Designing a nanobody against an aldehyde-activating protein

The target is an aldehyde-activating protein from Alphaproteobacteria.

Target sequence: MIDAPSNTHGQCHCGAVKFEGKGPVKGVDACHCATCRHLNGGPYMGVGFHNGITLTQSDALKWYESSAWARRGFCGECGTSLFYNLKGSAFTSVSSGCLDMPRGLTLSREYFIDEKPDFYDFSGERPRLTAAEAFASFQKLDAQKDDDND

Starting nanobody, numbered sequentially: QVQLVESGGGSVQAGGSLRLSCAASGRTDRLRAMAWFRQAPGKERENVAVIFFRSGSTYYAESVKGRFTISRDNAKNTVYLQMNSLKPEDTAVYYCAAFKEPGMFGLFSKAVDYWGQGTQVTVSS

In silico complex, binder last:
Amino acid sequence: MIDAPSNTHGQCHCGAVKFEGKGPVKGVDACHCATCRHLNGGPYMGVGFHNGITLTQSDALKWYESSAWARRGFCGECGTSLFYNLKGSAFTSVSSGCLDMPRGLTLSREYFIDEKPDFYDFSGERPRLTAAEAFASFQKLDAQKDDDND
Amino acid sequence: QVQLVESGGGSVQAGGSLRLSCAASGRTDRLRAMAWFRQAPGKERENVAVIFFRSGSTYYAESVKGRFTISRDNAKNTVYLQMNSLKPEDTAVYYCAAFKEPGMFGLFSKAVDYWGQGTQVTVSS
């Protein structure tokens, strides 16, 4: 019997924070920037949920306001780094290690490759963008969207 | 927590040069990038150049490539915009911007944490 697709479930290490990610999952994005490595002890490897998440258990969840536009969610009981959330949108990225993962997820993209320390590399082929390359691509998409809306 | 102060604006003839400075003060240890934006009358504010502190990499808007250079000094709390071969269309208020966390998921241009007051640049023909 084939079950209907459901949202992706996840939790922190101790189980005090539980959640569901809404919509399909496609791949894992890695960010090598200094902020992500400082907060996570290595690259941040996240799965994006453009329709957001639903918190089913959240009393231990804490938020660090990392910038004017972003916040990072973590468990106050066990310290698990859980979420990157863009304020003012539904978009939430979830640490891939916290998900009950379907088979077939791949490492799709690496950002801030020019900030990656030399002591590690990920095998395989995929786009590896410098900070400037990522910025250029997002600037172009923003300009296109503004023109379309006008 | 962070204040940005621009200087170096003014009036020049087309073909001339100006050098803008932006000094950051306060809790600057978490800044990861600084940038210049500009806004001409009746136009939206647009990015001109960015410098990323850890890698030293730079980005330039196509309209200024080859003419403008963003740089950061030894103190690492001041950035400059060297503007050469200025054209009348470069006339704008130039704003310094700073980022604690340059965006990584598609909202990069909206990730500015601090803005300066702006400095006027006028290029006459």
């Amino acid at each position: 019997m084939i079950d209907a697709p459901s949202n992706t479930h996840g939790q922190c290490h101790c189980g005090a924070v539980k959640f569901e990610g809404k919509g399909p999952v496609k791949g894992v994005d890695a960010c090598h920037c200094a902020t992500c490595r400082h907060l996570n002890g290595g690259p941040y490897m996240g799965v994006g949920f453009h329709n957001g998440i639903t918190l089913t258990q959240s009393d231990a969840l804490k938020w660090y306001e990392s910038s004017a536009w972003a916040r990072r969610g973590f468990c106050g009981e066990c310290g698990t780094s859980l979420f990157y959330n863009l304020k003012g949108s539904a978009f939430t990225s979830v640490s891939s290690g916290c998900l009950d993962m379907p088979r077939g997820l791949t490492l799709s993209r690496e950002y801030f490759i020019d900030e990656k320390p030399d002591f590690y590399d990920f095998s395989g082929e995929r786009p590896r963008l410098t900070a400037a390359e990522a910025f250029a691509s997002f600037q172009k998409l923003d300009a296109q969207k503004d023109d379309d809306n006008d | 927590q962070v204040q940005l102060v621009e200087s170096g604006g003014g009036s020049v003839q087309a073909g001339g040069s100006l050098r803008l400075s932006c000094a950051a003060s306060g809790r600057t240890d978490r800044l990861r990038a600084m940038a210049w934006f500009r806004q001409a009358p009746g136009k939206e504010r647009e990015n001109v150049a960015v410098i990323f502190f850890r890698s030293g990499s730079t980005y330039y808007a196509e309209s200024v490539k080859g003419r403008f250079t963003i740089s950061r000094d030894n103190a690492k709390n001041t950035v400059y915009l060297q503007m050469n071969s200025l054209k009348p269309e470069d006339t704008a208020v130039y704003y310094c911007a700073a980022f604690k966390e340059p965006g990584m998921f598609g909202l990069f241009s909206k990730a500015v944490d601090y803005w300066g007051q702006g400095t006027q640049v006028t290029v006459s023909s």

All structures here are computer models, and the effects on binding are predicted from them, not measured.

The first candidate is S57D+K100E. In the starting binder, S57 hydrogen-bonds to target D114, and K100 rests against target S67. Predicted affinity is lower. D57 puts a negative charge beside D114, and E100 only grazes the target. Repulsion is a likely cause, though either swap could contribute. The start remains the working design.

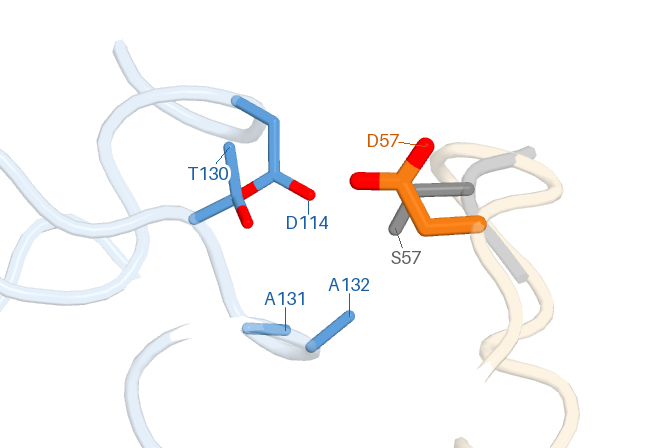
S57D beside target D114, with the old side chain gray, the new one orange and target residues blue. Throughout, dashed lines are the polar contacts of just the one model drawn; the text follows the consensus of the predictions, so the two can differ.

Next comes G106W+D113H, in CDR3. G106 lightly touches target F138, while D113 contacts target S67 and hydrogen-bonds to the backbone of target A68. The modelled interaction gets much weaker. No reliable binding position emerges, so contacts cannot tell us which swap is responsible.

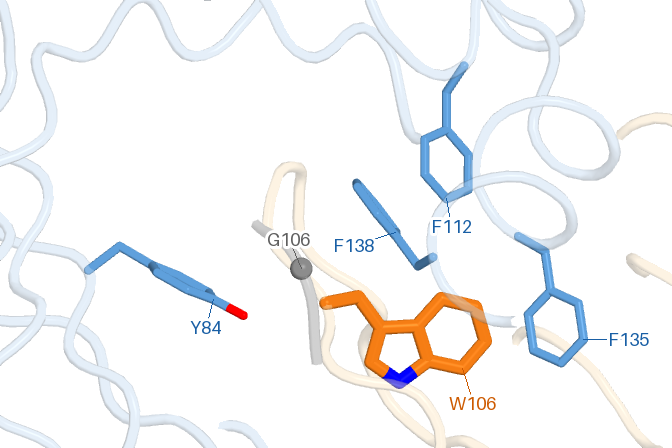
G106W overlaid on the earlier pose, near target Y84, F112, F135 and F138.

In R54V+P102T, the old arginine lies against target A34 and E115, close to target R37, and the proline meets target F112. Predicted binding is improved, and this becomes the working design. V54 keeps the E115 contact, T102 keeps F112, and binder E101 and A111 gain contacts with target W69. Removing a positive charge near R37 may help, as may a more flexible CDR3, but the two effects are not separated.

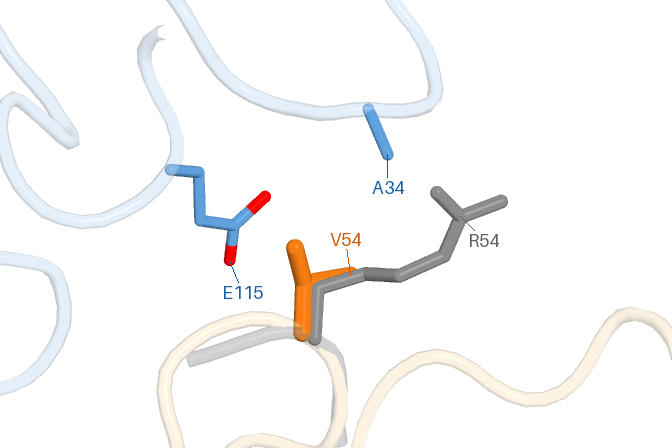
R54V with target A34 and E115.

R30H+S55G changes two hydrogen-bonding residues: R30 bonds to target H38, and S55 to target D114. Predicted binding is essentially unchanged, and the pair is not kept. H30 has no stable contact and G55 only brushes the target, which suggests that neither bond is essential.

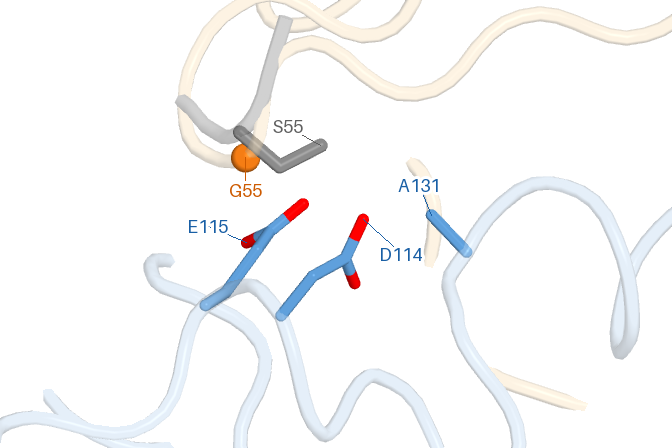
S55G near target D114, E115 and A131.

F52T+G106Y replaces a CDR2 ring lying on target helix residues A131, A132 and F135, plus the glycine that skims target W69, Y84, L86 and F138. It is expected to reduce affinity sharply. T52 retains only F135, Y106 finds no lasting partner, and binder N47 loses F135. Poorer coverage of the helix is a plausible cause, although the tyrosine may share the blame.

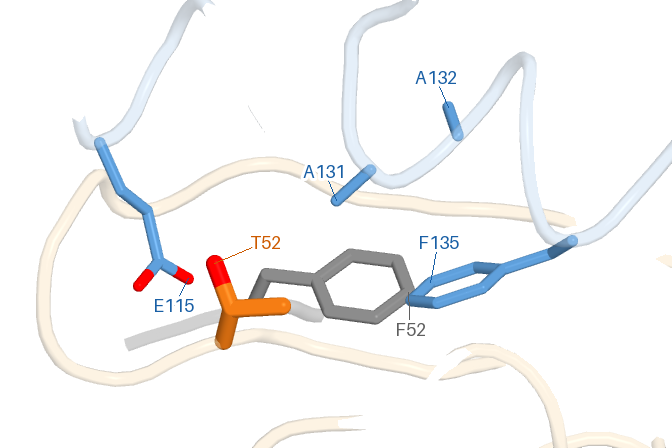
F52T against target A131, A132 and F135.

With S55P+S57Y, both CDR2 serines near target D114 change. S55 hydrogen-bonds to it, while S57 now makes only glancing contact. Predicted affinity is far lower, and the model cannot place the binder with confidence. Proline restricts the backbone and tyrosine adds bulk, so the turn may no longer fit, but there are no contacts to confirm that.

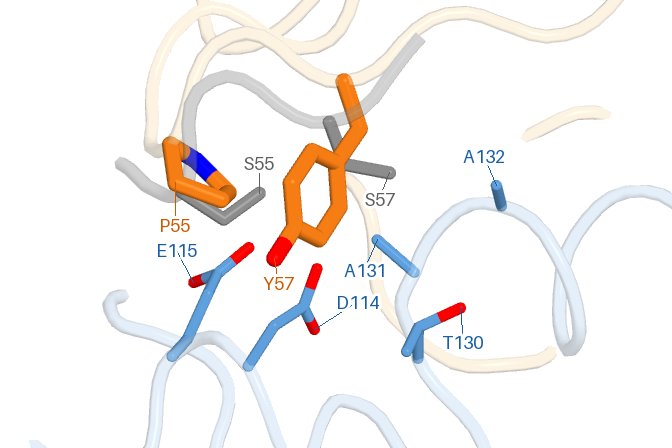
S55P+S57Y near target D114, E115 and A131.

G103S+A111S adds two hydroxyls to CDR3. G103 sits loosely among target W69, Y84, F112 and F138, and A111 holds W69 through packing and a backbone hydrogen bond. The pair is predicted to be harmless, but is not adopted. S111 behaves like the alanine, while S103 meets W69 and hydrogen-bonds to Y84. The new bond may only repay the cost of taking a hydroxyl out of water.

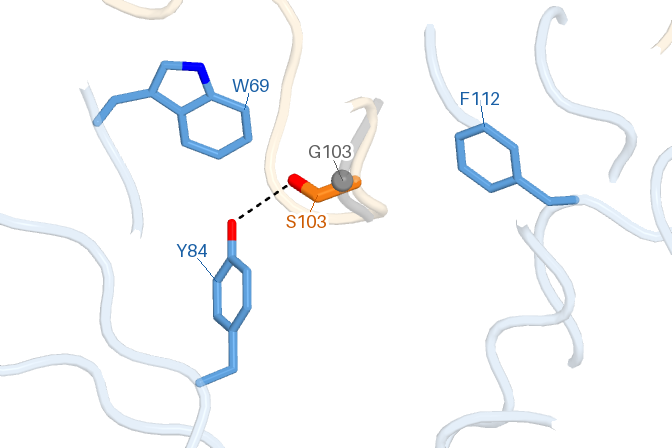
G103S among target W69, Y84 and F112.

G106W+F108V enlarges the loosely contacting glycine and shrinks a ring that rests on target F135 and F138. Predicted affinity stays about level, so the working design stands. W106 lies against both phenylalanines, and V108 reaches them and target Q139. Tryptophan can therefore fit at 106, at least beside a smaller 108, which casts some suspicion on the earlier D113H.

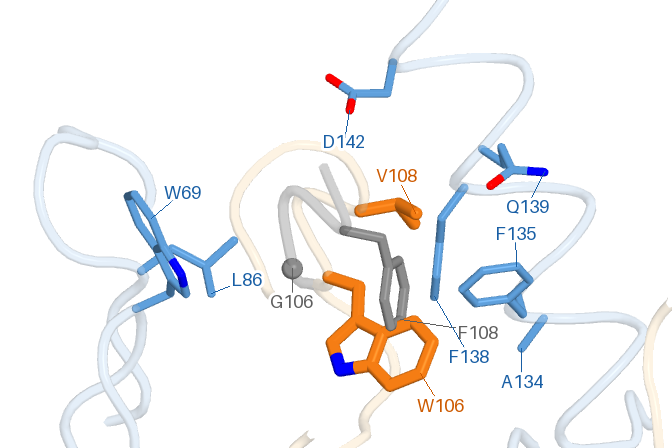
G106W+F108V with target F135, F138 and Q139.

In R32K+G106I, the same glycine changes along with an arginine that touches target A34 and hydrogen-bonds to target T35. The modelled interaction is about as strong as before, and neither swap is kept. I106 settles against target W69 and F138, while K32 loses the bond. A gain and a loss may be cancelling.

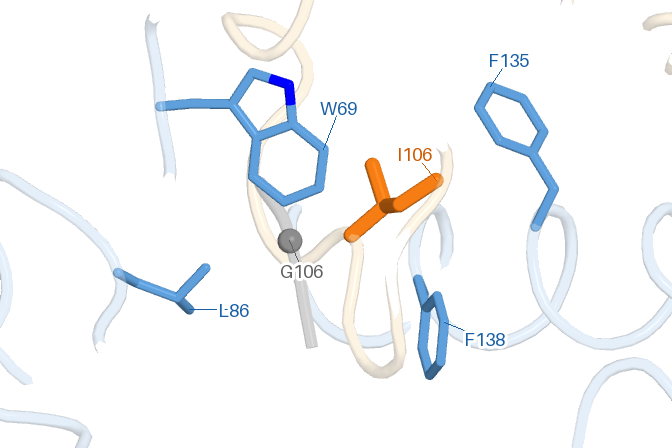
G106I near target W69 and F138.

T102L+F108L puts leucine where threonine meets target F112 and where phenylalanine meets target F135 and F138. There is no clear change in predicted binding, and the pair is left behind. Both leucines keep those partners, suggesting that these positions accept several side-chain shapes.

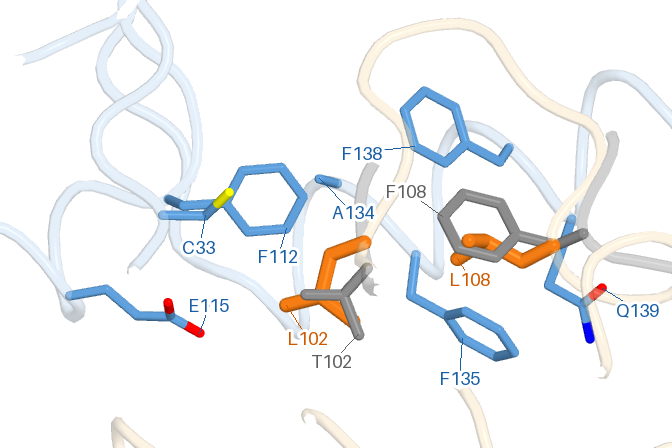
T102L+F108L with target F112, F135 and F138.

V54A+F105M trims the valine on target E115 and replaces a ring touching target Y84, L86, F91 and S93. This is predicted to be neutral, so the working design stays. A54 still reaches E115, and M105 contacts target Y84, F91 and F138. Flexible, hydrophobic methionine seems an adequate substitute for the ring.

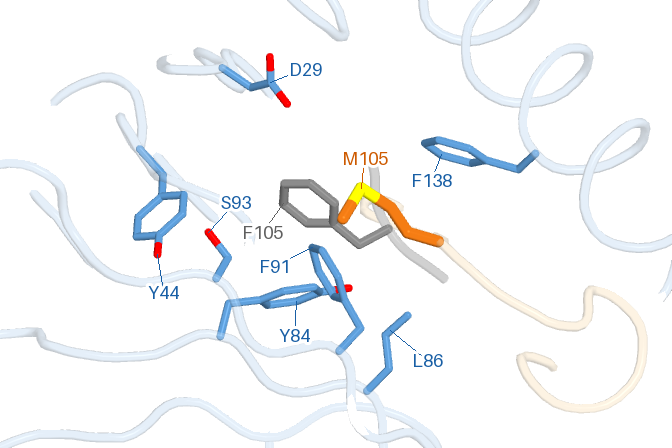
F105M among target Y84, L86, F91 and F138.

M104P+G106F alters a methionine lying against target D29, C31, Y44 and Y111, together with the glycine that skims the target's aromatic residues. Predicted affinity is higher, and both swaps enter the working design. P104 contacts target C31, Y84 and Y111, and its backbone hydrogen-bonds to Y84. F106 nestles among target W69, F112, F135 and F138. The ring probably fills an aromatic hollow while proline steadies the loop, but neither can be credited alone.

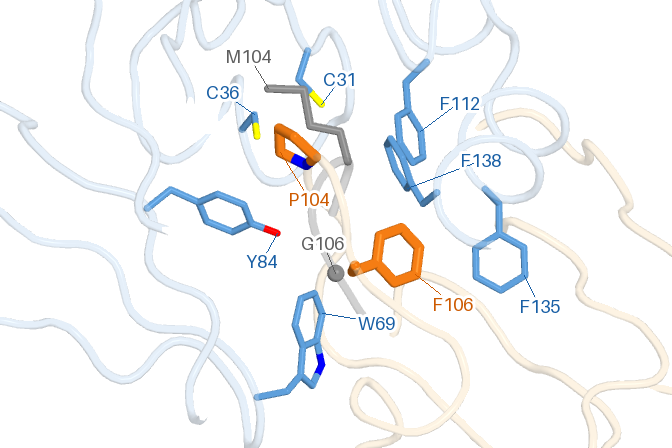
M104P+G106F with target C31, W69, Y84, F112, F135 and F138.

S55H+D113I replaces the serine bonded to target D114 and the aspartate that now hydrogen-bonds to target W69 and the A68 backbone. Predicted binding is reduced. The binder shifts, H55 touches D114 without bonding, and I113 has no stable contact. Since losing the serine's bond was tolerated earlier, the aspartate looks the more important loss, though histidine's bulk could also matter.

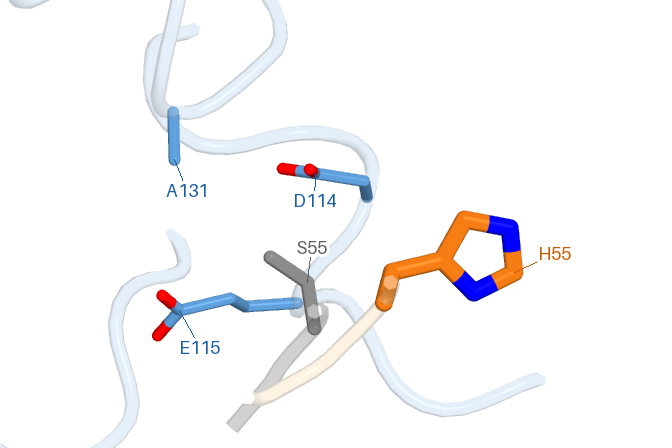
S55H near target D114, E115 and A131.

E101R+A111S reverses a charge. E101 forms a salt bridge with target R72, hydrogen-bonds to target S66 and S67, and touches target T35 and W69. A111 bonds through its backbone to W69. The modelled interaction becomes far weaker. In a shifted pose, R101 holds only W69 and the S66 backbone, and S111 loses the backbone bond. A111S was tolerated before, so placing a positive charge where R72 had an acidic partner is the likelier cause.

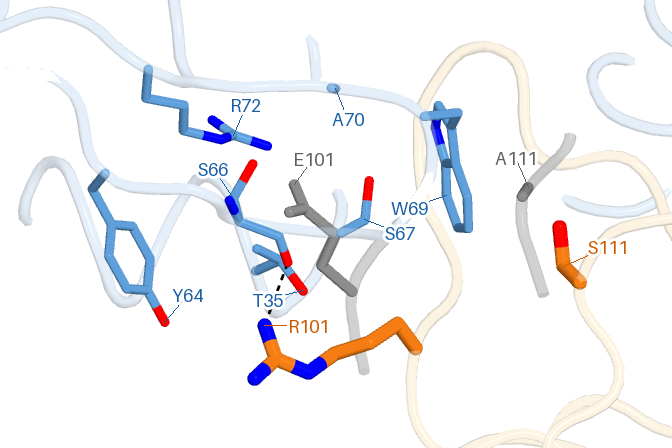
E101R+A111S with target S66, S67, W69 and R72.

E101R+D113L replaces both the glutamate paired with target R72 and the aspartate bonded to target A68 and W69. It is predicted to be very harmful. R101 bonds to the target S66 backbone but cannot replace the salt bridge, and L113 finds no steady partner. This stretch of the target appears to favor acidic hydrogen-bond acceptors.

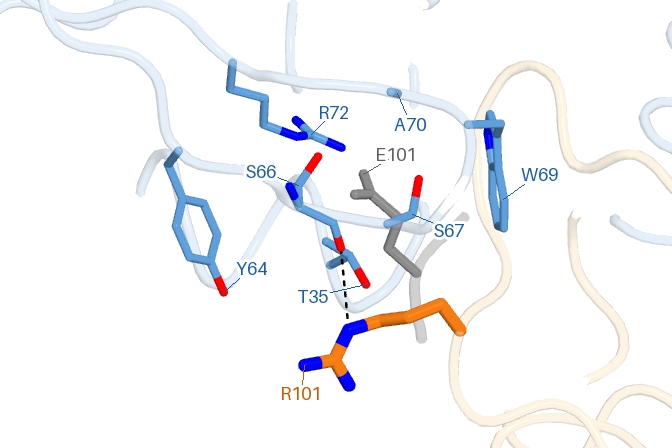
E101R near target S66, S67, W69 and R72.

The candidate F105I+F108Q exchanges two CDR3 rings. F105 lies against target F91, F138 and L141, and F108 against target F135 and Q139. Predicted binding is about the same, and the working design carries on without these swaps. I105 keeps the ring's partners and bonds through its backbone to target Y84, while binder P104 loses its own bond there. Q108 hydrogen-bonds to Q139 and the F135 backbone. Preserved packing and new polar contacts may make up for the missing rings.

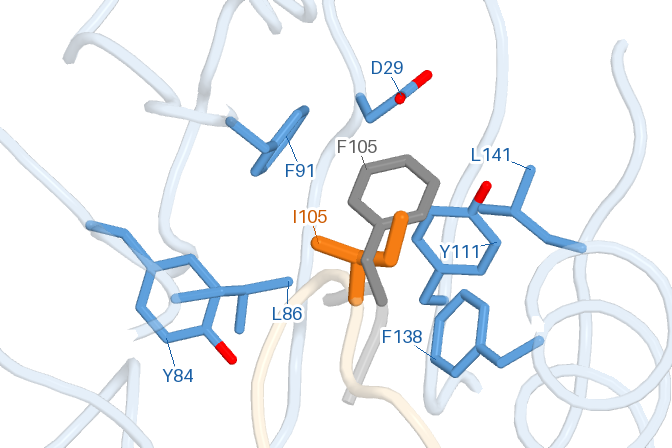
F105I with target Y84, F91, F138 and L141.

E101R+F106I changes the glutamate that pairs with target R72, along with the ring seated among target W69, F112, F135 and F138. Predicted affinity is much lower. The salt bridge disappears, and I106 keeps W69 and F135 while adding a backbone bond to target Q139. E101R is not isolated here, but its poor showing with different partners points to the glutamate as an anchor.

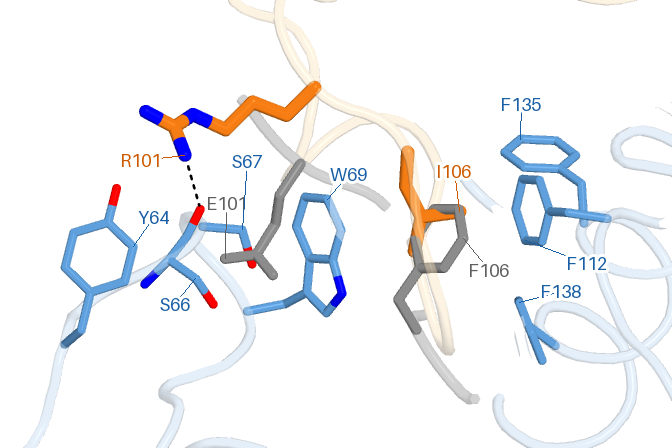
E101R+F106I with target S66, S67, W69, F112, F135 and F138.

F105Y+L107G adds a hydroxyl to the ring touching target F91, F138 and L141, and removes a leucine side chain that rests on target F138 and D142. The modelled interaction gets stronger, making this the working design. Y105 keeps F91 and F138 and gains a hydrogen bond to target D29, while G107 only brushes the helix. The new bond is a plausible source of the gain, though glycine may also let the loop settle more comfortably.

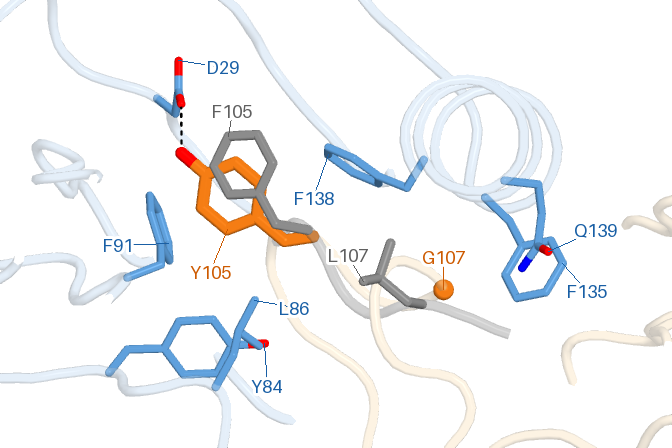
F105Y+L107G with target D29, F91, F135 and F138.

The best design overall carries R54V+P102T+M104P+F105Y+G106F+L107G. Its predicted binding is far better than that of the start, and its interface is modelled with confidence.

Final sequence: QVQLVESGGGSVQAGGSLRLSCAASGRTDRLRAMAWFRQAPGKERENVAVIFFVSGSTYYAESVKGRFTISRDNAKNTVYLQMNSLKPEDTAVYYCAAFKETGPYFGFSKAVDYWGQGTQVTVSS

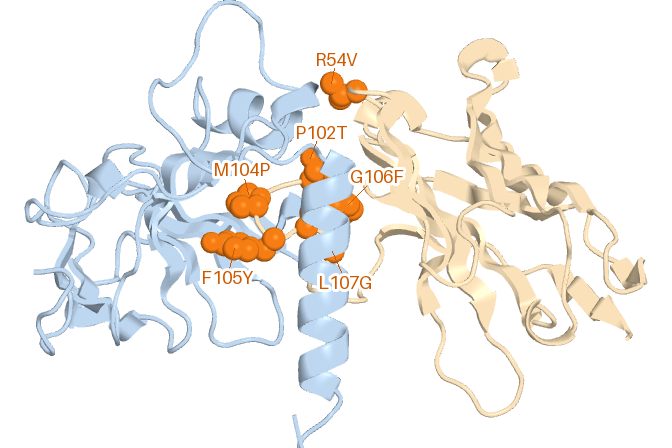
The whole final complex, with the target pale blue, the binder pale orange and the side chains that differ from the start as orange spheres.

The predictions favor a CDR3 that combines acidic anchors with hydrophobic packing. Glutamate at binder 101 pairs with target R72 and bonds to target S66 and S67, while aspartate at binder 113 holds the target A68 backbone. Between them, the preferred loop has proline at 104 against target Y84, tyrosine at 105 reaching target D29, phenylalanine at 106 among target W69, F112 and F135, and glycine at 107. These arrive in pairs, so their individual shares are uncertain. Binder positions 102 and 108 look more forgiving.

In CDR2, the models favor phenylalanine at 52 covering the target helix around F135, a small uncharged residue at 54, and serines at 55 and 57 beside target D114. They argue against a positive charge at 101 or near target R37, a negative charge at 57, bulky or rigid residues at 55 and 57, and giving up the aspartate at 113.